The binder covered a surface of the Activator of Hsp90 ATPase homologue 1/2-like C-terminal domain-containing protein formed by a helix, neighbouring strands and their loops. The 64-residue minibinder met this mixture of charged and nonpolar side chains with its first helix, two strands and a loop. All structures and binding outcomes described here were computed, not measured.

Target sequence: MKGVRMASGKDLQVSTFGYISRCPVQVYEAIADPRQLERYFATGGVSGRLETGSTVYWDFVDFPGAFPVQVVSATQAEHIELRWGQANELRSVNFEFEPFRNFTRTKLTITEGSWPLTPAGAQEALGSQMGWTGMLSALKAWLEYGVNLRDGFYKQ

Starting binder sequence: MELTPEEEIERLTRLTKEAVTRVLRRKLRREGSPLTPDDYEIVVRVRRNGNGQPDVYAVRRRRR

Predicted structure:
């Protein structure tokens, strides 16, 4: 079994995870439901629900400009796959939901890739790692504490 | 408004029960168990949440 495929030198991927004291349906809904996602993450607005085969737009007040997000697949409480990025170089983002403690707790893993192993690709991958870890943190704060942790987070 | 708060809770309850059933079926098959989800009672509960969203979750128990 290999823990790291050709990531050792060919293509960059990022991965981050966190545990949330809510069931996978609740965690999934916090991402798929535009009325929730716009409260803690895409605070400039979310155009619609994440549904397999749709395209939605995410807008961030801290980084203005709505951009398209393609929903490749969205399976309730289990998995979401998105594609986004430059028209000629779309990247895949995967959300995996794993239940714990008799369906009362969720491990959410977010992965994105790939970037070339170059200084520019590495810089983009590091930025993405920061962004998704920030999303995980804001999601946990939203569900468990009812706050918008992202508010002002990137404002000088 | 297409869904009332009561209708949204019903929707989340249905989705939660479906998800628990799916996970349970997969677990039983993986373990080689002769049981199916029908051998369990799945009860969905609702509690308050600080963000104004209902916290809908499930408890499962083996039927007697």

Each design was made from, and compared with, the best one so far, called the reference.

## Design 1: V23Y

Binder Val23, in the first helix, rested against target Pro99. With V23Y, the design was predicted to match the reference, and the edit was set aside. Tyrosine reached both target Pro99 and Phe103, but binder Asn51 lost its hydrogen bond to the backbone of target Trp142. Gains and losses may have cancelled.

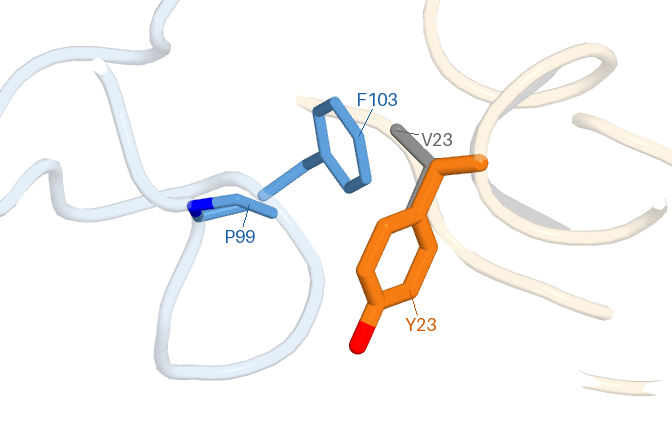
V23Y beside target Pro99 and Phe103, with the old side chain in gray, the new one in orange and target residues in blue. In every panel, a dashed line is a polar contact in that particular model; the description keeps to bonds found in a majority of the models.

## Design 2: L12M

Binder Leu12, also in the first helix, lay against target Glu29. Judged against the reference, the L12M variant had a firmer predicted hold, and it became the new reference. The pose shifted, placing methionine against target Val25 and Gln26 and bringing binder Leu15 onto target Val25. A flexible, unbranched nonpolar side chain probably fitted this face of the target helix more easily.

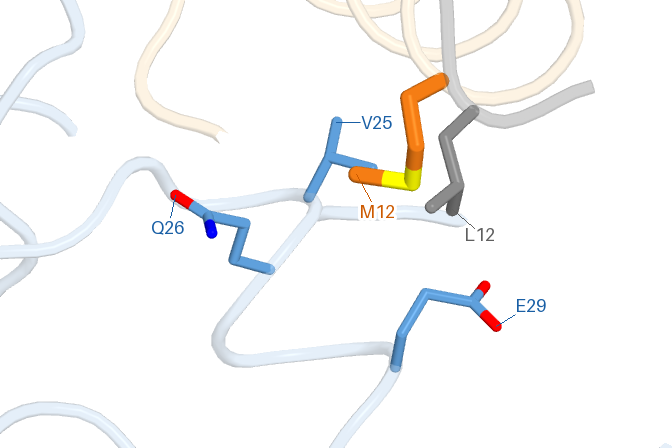
L12M with target Val25, Gln26 and Glu29.

## Design 3: T16V

Binder Thr16, one helical turn further on, touched target Phe103. T16V appeared to hurt predicted binding severely and was discarded. Valine made no stable contact, and the binder moved, separating its Arg11 from target Glu29 and its Met12 from target Val25. Because the two side chains are similar in shape, the threonine hydroxyl or the local helix geometry may have mattered.

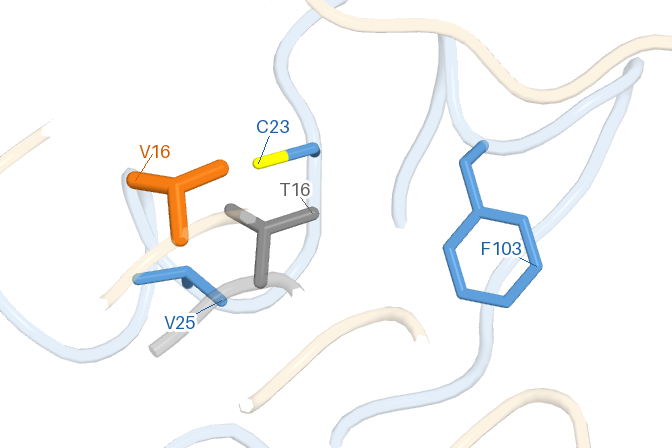
T16V with target Cys23, Val25 and Phe103.

## Design 4: R61F

Binder Arg61, in the second strand, had no persistent contact with the target. The R61F variant was predicted to outperform the reference and replaced it. Phenylalanine made no persistent contact either, but the pose changed: binder Leu15 met target Glu29, and binder Asn51 reached target Leu143 and Tyr145. The benefit was presumably indirect, since contacts at the edited position did not explain it.

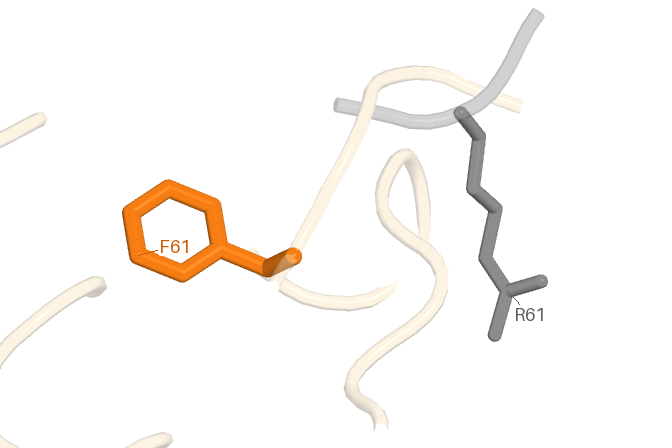
R61F, with the old binder laid onto the new pose and no target residue near enough to be drawn.

## Design 5: Q53N

Binder Gln53, in the loop between the strands, packed against target Trp142 and hydrogen-bonded to its backbone. The modelled hold of Q53N was looser than that of the reference, which was retained. Asparagine preserved the hydrogen bond but not the packing, suggesting that it was too short to provide both.

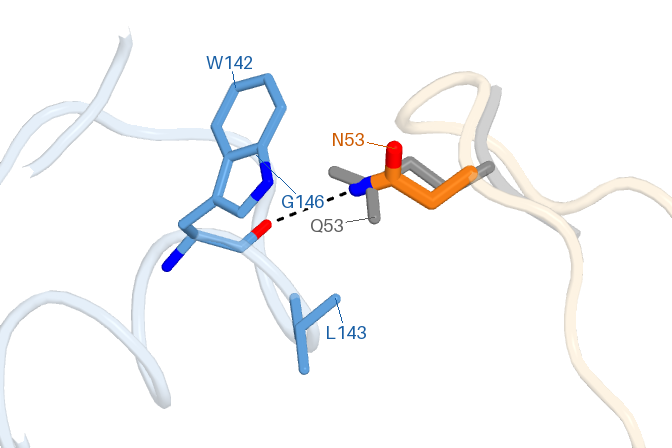
Q53N with target Trp142, Leu143 and Gly146.

## Design 6: T16P

T16P replaced the helical binder threonine that lay against target Phe103. The edit was computed to weaken binding greatly and was rejected. No reliable pose emerged. Proline lacks the backbone amide hydrogen needed within a helix and may have distorted this one, although the result with valine showed that even a mild change here was poorly tolerated.

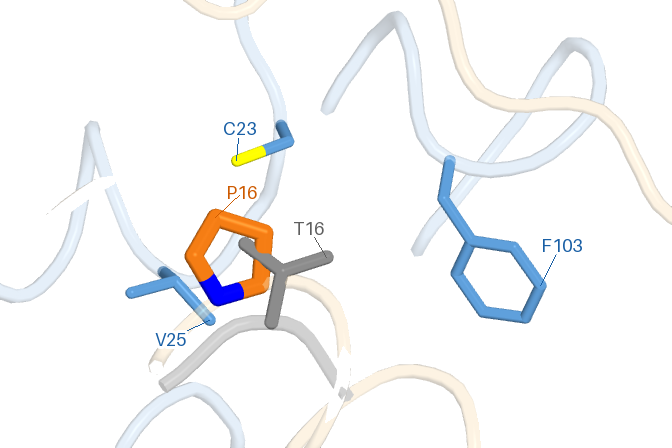
T16P with target Cys23, Val25 and Phe103.

## Design 7: L15N

Binder Leu15, in the first helix, contacted target Val25 and Glu29. Against L15N, the reference was predicted to remain much the better binder. Asparagine touched target Gln76 instead, and the salt bridge from binder Arg11 to target Glu29 disappeared. A small polar residue was probably a poor cover for the valine and may have left the helix less well seated.

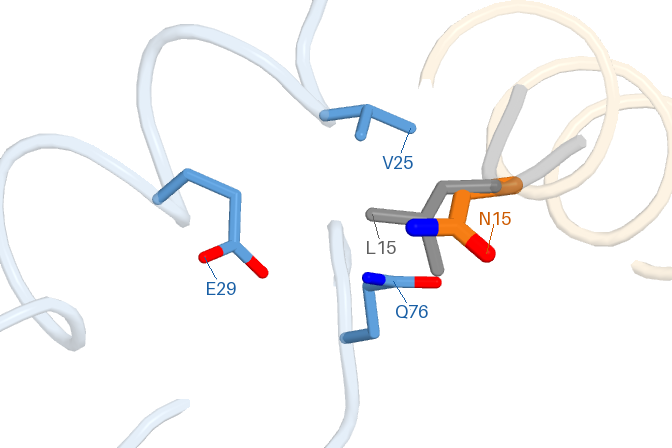
L15N with target Val25, Glu29 and Gln76.

## Design 8: A58D and F61W

In the binder's second strand, Ala58 grazed target Thr104, while Phe61 had no lasting target contact. With A58D and F61W together, the predicted hold was neither firmer nor looser, and neither edit was kept. Aspartate likewise only grazed target Thr104, and tryptophan found no steady partner. Both positions seemed tolerant, although opposing effects could not be excluded.

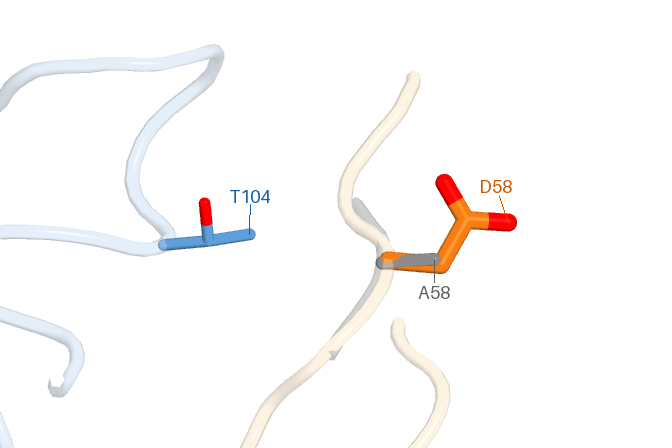
A58D with target Thr104.

## Design 9: L15N and V23L

Binder Leu15 lay on target Val25 and Glu29, and binder Val23 now only brushed target Phe103. Combining L15N with V23L sharply reduced predicted binding, so the pair was dropped. The new leucine packed against target Phe103, but asparagine scarcely reached target Val25 and Gln76, and binder Arg11 again lost its salt bridge. L15N, which had produced a large loss alone, was the likely cause.

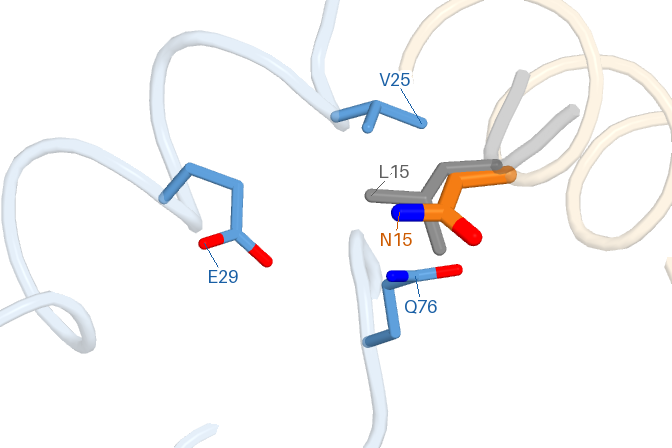
L15N with target Val25, Glu29 and Gln76.

## Design 10: N51K

Binder loop residue Asn51 hydrogen-bonded to the backbone of target Leu143 and lay against target Tyr145 and Gly146. The reference was expected to bind better than N51K and stayed in place. Lysine kept the packing without the hydrogen bond, while binder Gln53 no longer packed against target Trp142. A compact amide may have positioned the loop better than a long charged chain.

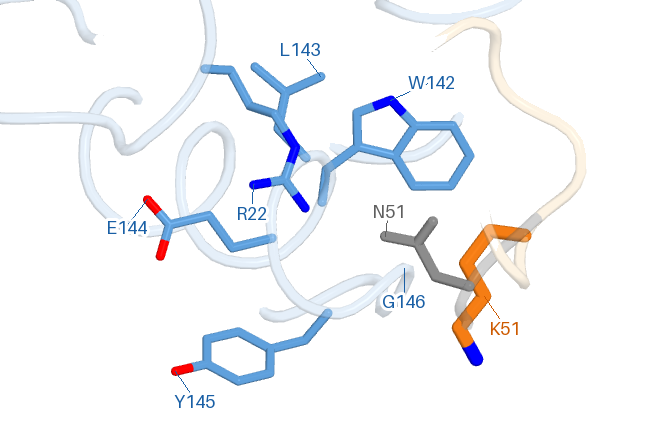
N51K with target Arg22 and the stretch from Trp142 to Gly146.

## Design 11: R11N and N49K

Binder Arg11, in the first helix, formed a salt bridge with target Glu29, although it also lay near target Arg49. Binder loop residue Asn49 made marginal contact with target Arg22. The variant carrying R11N and N49K had a far looser predicted hold and was not pursued. Asn11 had no steady partner, and the new lysine put positive charge beside target Arg22. The lost salt bridge and the added repulsion could each have contributed.

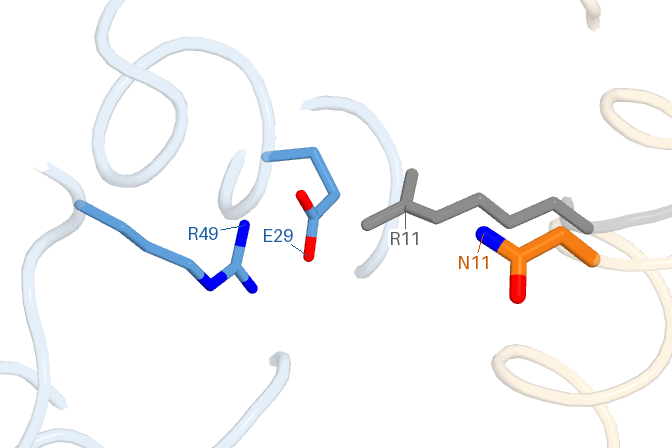
R11N with target Glu29 and Arg49.

## Design 12: R11S and R26W

Binder Arg11 and Arg26, far apart along the first helix, formed salt bridges with target Glu29 and Glu78, respectively. R11S with R26W appeared very damaging to predicted binding, and both were discarded. The binder could not be placed with confidence. Neither replacement can pair with a carboxylate as arginine does, so the helix plausibly lost its charged anchors, but the individual effects were not resolved.

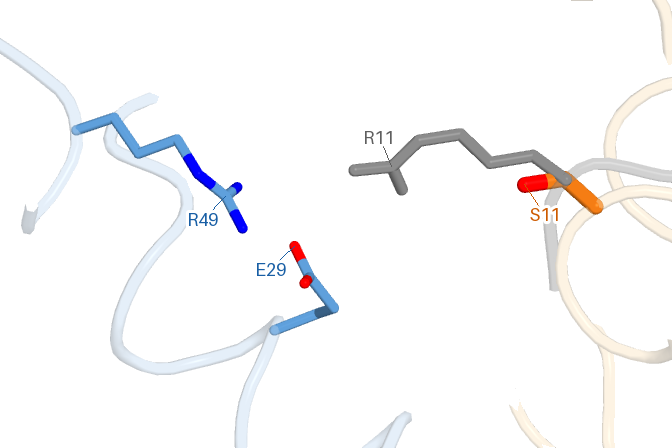
R11S with target Glu29 and Arg49.

## Design 13: V56Y

Binder Val56, in the second strand, touched target Cys23 and made a backbone hydrogen bond to target Gln26. V56Y was predicted to bind about as well as the reference and was not adopted. Tyrosine lay against target Arg22 instead. Binder Met12 gained contact with target Glu29, whereas binder Asn51 lost target Leu143 and Tyr145, which suggested an even exchange.

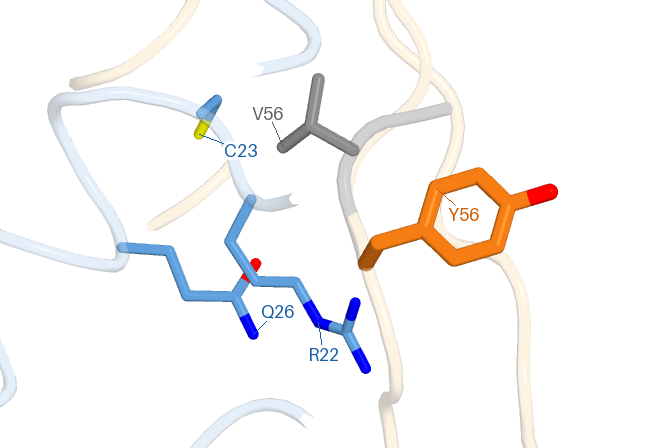
V56Y with target Arg22, Cys23 and Gln26.

## Design 14: R22E and V59T

The binder's helical Arg22 paired with target Glu78 and hydrogen-bonded to the backbone of target Gln76. Its Val59, in the second strand, lay on target Phe103. R22E with V59T gave a looser modelled hold, and the reference stood. Glutamate made no stable contact, while threonine exchanged the nonpolar packing for a hydrogen bond to the backbone of target Asn102. Charge reversal near target Glu78 was a plausible cause, though it was not tested alone.

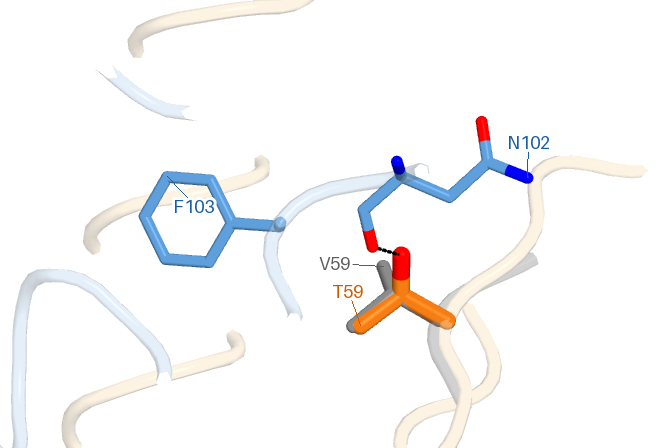
V59T with target Asn102 and Phe103.

## Design 15: M12R

Binder Met12 was seated against target Val25 and Gln26. M12R was computed to impair binding severely and was rejected. The prediction yielded no trustworthy pose. Although target Glu29 was nearby, this site had accommodated leucine and methionine, and a bulky charged group probably could not be buried against the valine.

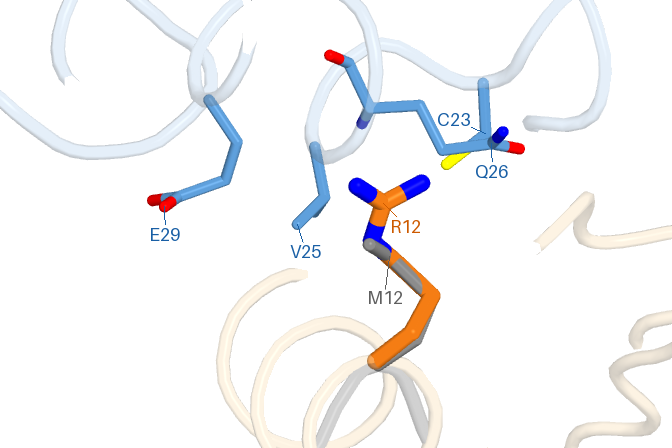
M12R, with the variant laid onto the earlier pose, beside target Cys23, Val25, Gln26 and Glu29.

## Design 16: Q53E

Binder Gln53 engaged target Trp142 through both packing and a hydrogen bond to its backbone. The reference was predicted to be a better binder than Q53E and was kept. Glutamate barely reached target Gln36 and Trp142, and binder Asn51 lost its bond to target Leu143. A carboxylate cannot donate a hydrogen bond to a backbone carbonyl; with the asparagine result, this suggested that both length and the amide mattered.

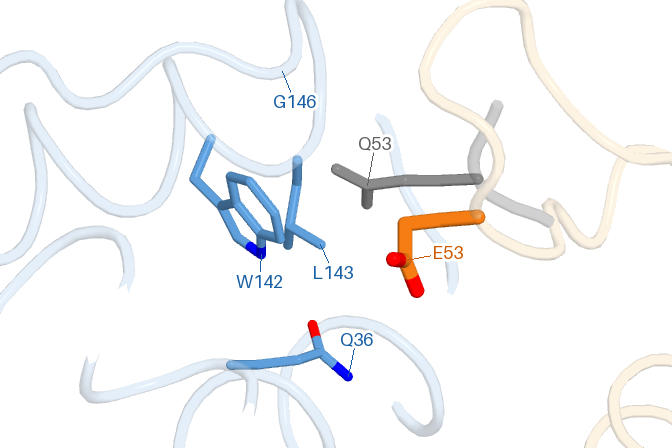
Q53E with target Gln36, Trp142, Leu143 and Gly146.

## Design 17: V23Y and V56E

Binder Val23 lightly touched target Phe103, and binder Val56 contacted target Cys23 and Gln26. With V23Y and V56E, the predicted hold was firmer, and this design became the reference. In a shifted pose, tyrosine covered target Pro99 and Phe103, while glutamate lay against target Arg22, to which binder Asp55 gained a backbone hydrogen bond. Binder Leu15 and Thr16 lost their earlier packing. An acid near the arginine and broader nonpolar coverage may both have helped. V23Y had been neutral in an earlier background and V56E was never tried alone, so neither could be credited separately.

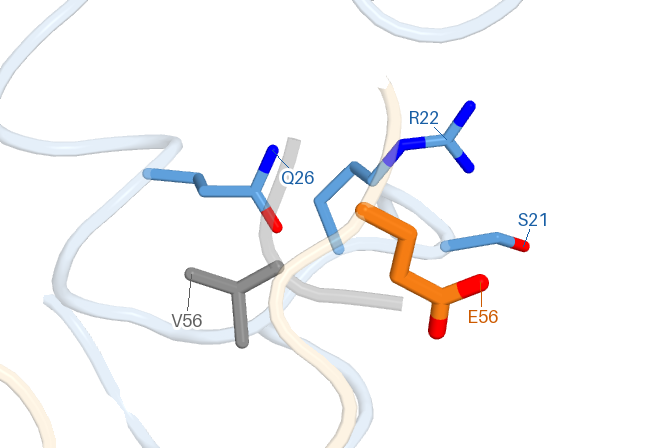
V56E, with the old binder laid onto the new pose, beside target Ser21, Arg22 and Gln26.

## Design 18: Y57I

Binder Tyr57, in the second strand, packed against target Gln26 and made a backbone hydrogen bond to it. Y57I caused a large fall in predicted binding and was not retained. Isoleucine kept both interactions and also touched target Cys23, so the contacts did not explain the loss. The aromatic ring may have supported the binder's own fold.

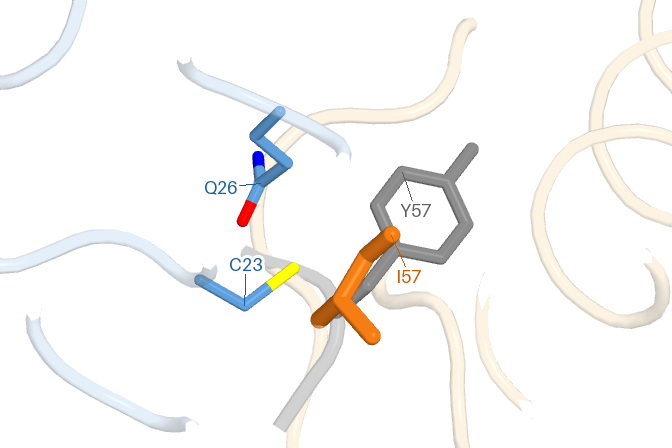
Y57I with target Cys23 and Gln26.

## The resulting binder

The best design overall was design 17, which carried L12M, V23Y, V56E and R61F. It was predicted to bind far better than the starting sequence, with a confidently modelled interface.

Final binder sequence: MELTPEEEIERMTRLTKEAVTRYLRRKLRREGSPLTPDDYEIVVRVRRNGNGQPDEYAVRFRRR

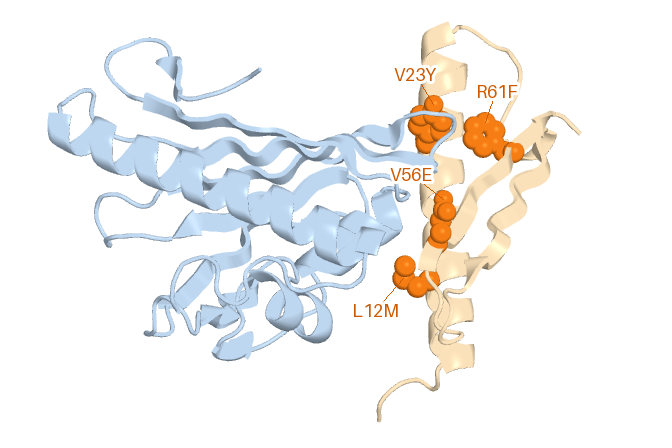
The final complex, with the target in pale blue, the binder in pale orange and side chains that differ from the start as orange spheres.

## What the predictions favored

Along the binder helix, the predictions favored arginines facing the target's acids: Arg11 at target Glu29, and Arg22 and Arg26 at target Glu78. Every design replacing one of them fared worse, though always with a second edit present. Between these anchors, methionine at binder position 12 suited target Val25, Gln26 and Glu29. Target Phe103 was covered by nonpolar or aromatic side chains at binder Ala19, Val20, Tyr23 and Val59, with the tyrosine also reaching target Pro99.

On the second strand, the favored design set acidic Asp55 and Glu56 against target Arg22, made backbone hydrogen bonds from Asp55 and Tyr57 to target Gln26, and brought Phe61 against target Asn102. Binder Glu2 added a salt bridge to target Arg35.

The predictions disfavored arginine at binder position 12, asparagine at 15, valine or proline at 16, and isoleucine in place of Tyr57. They also favored keeping the loop amides Asn51 and Gln53, at least in the earlier pose where these met the target around Trp142 and Leu143.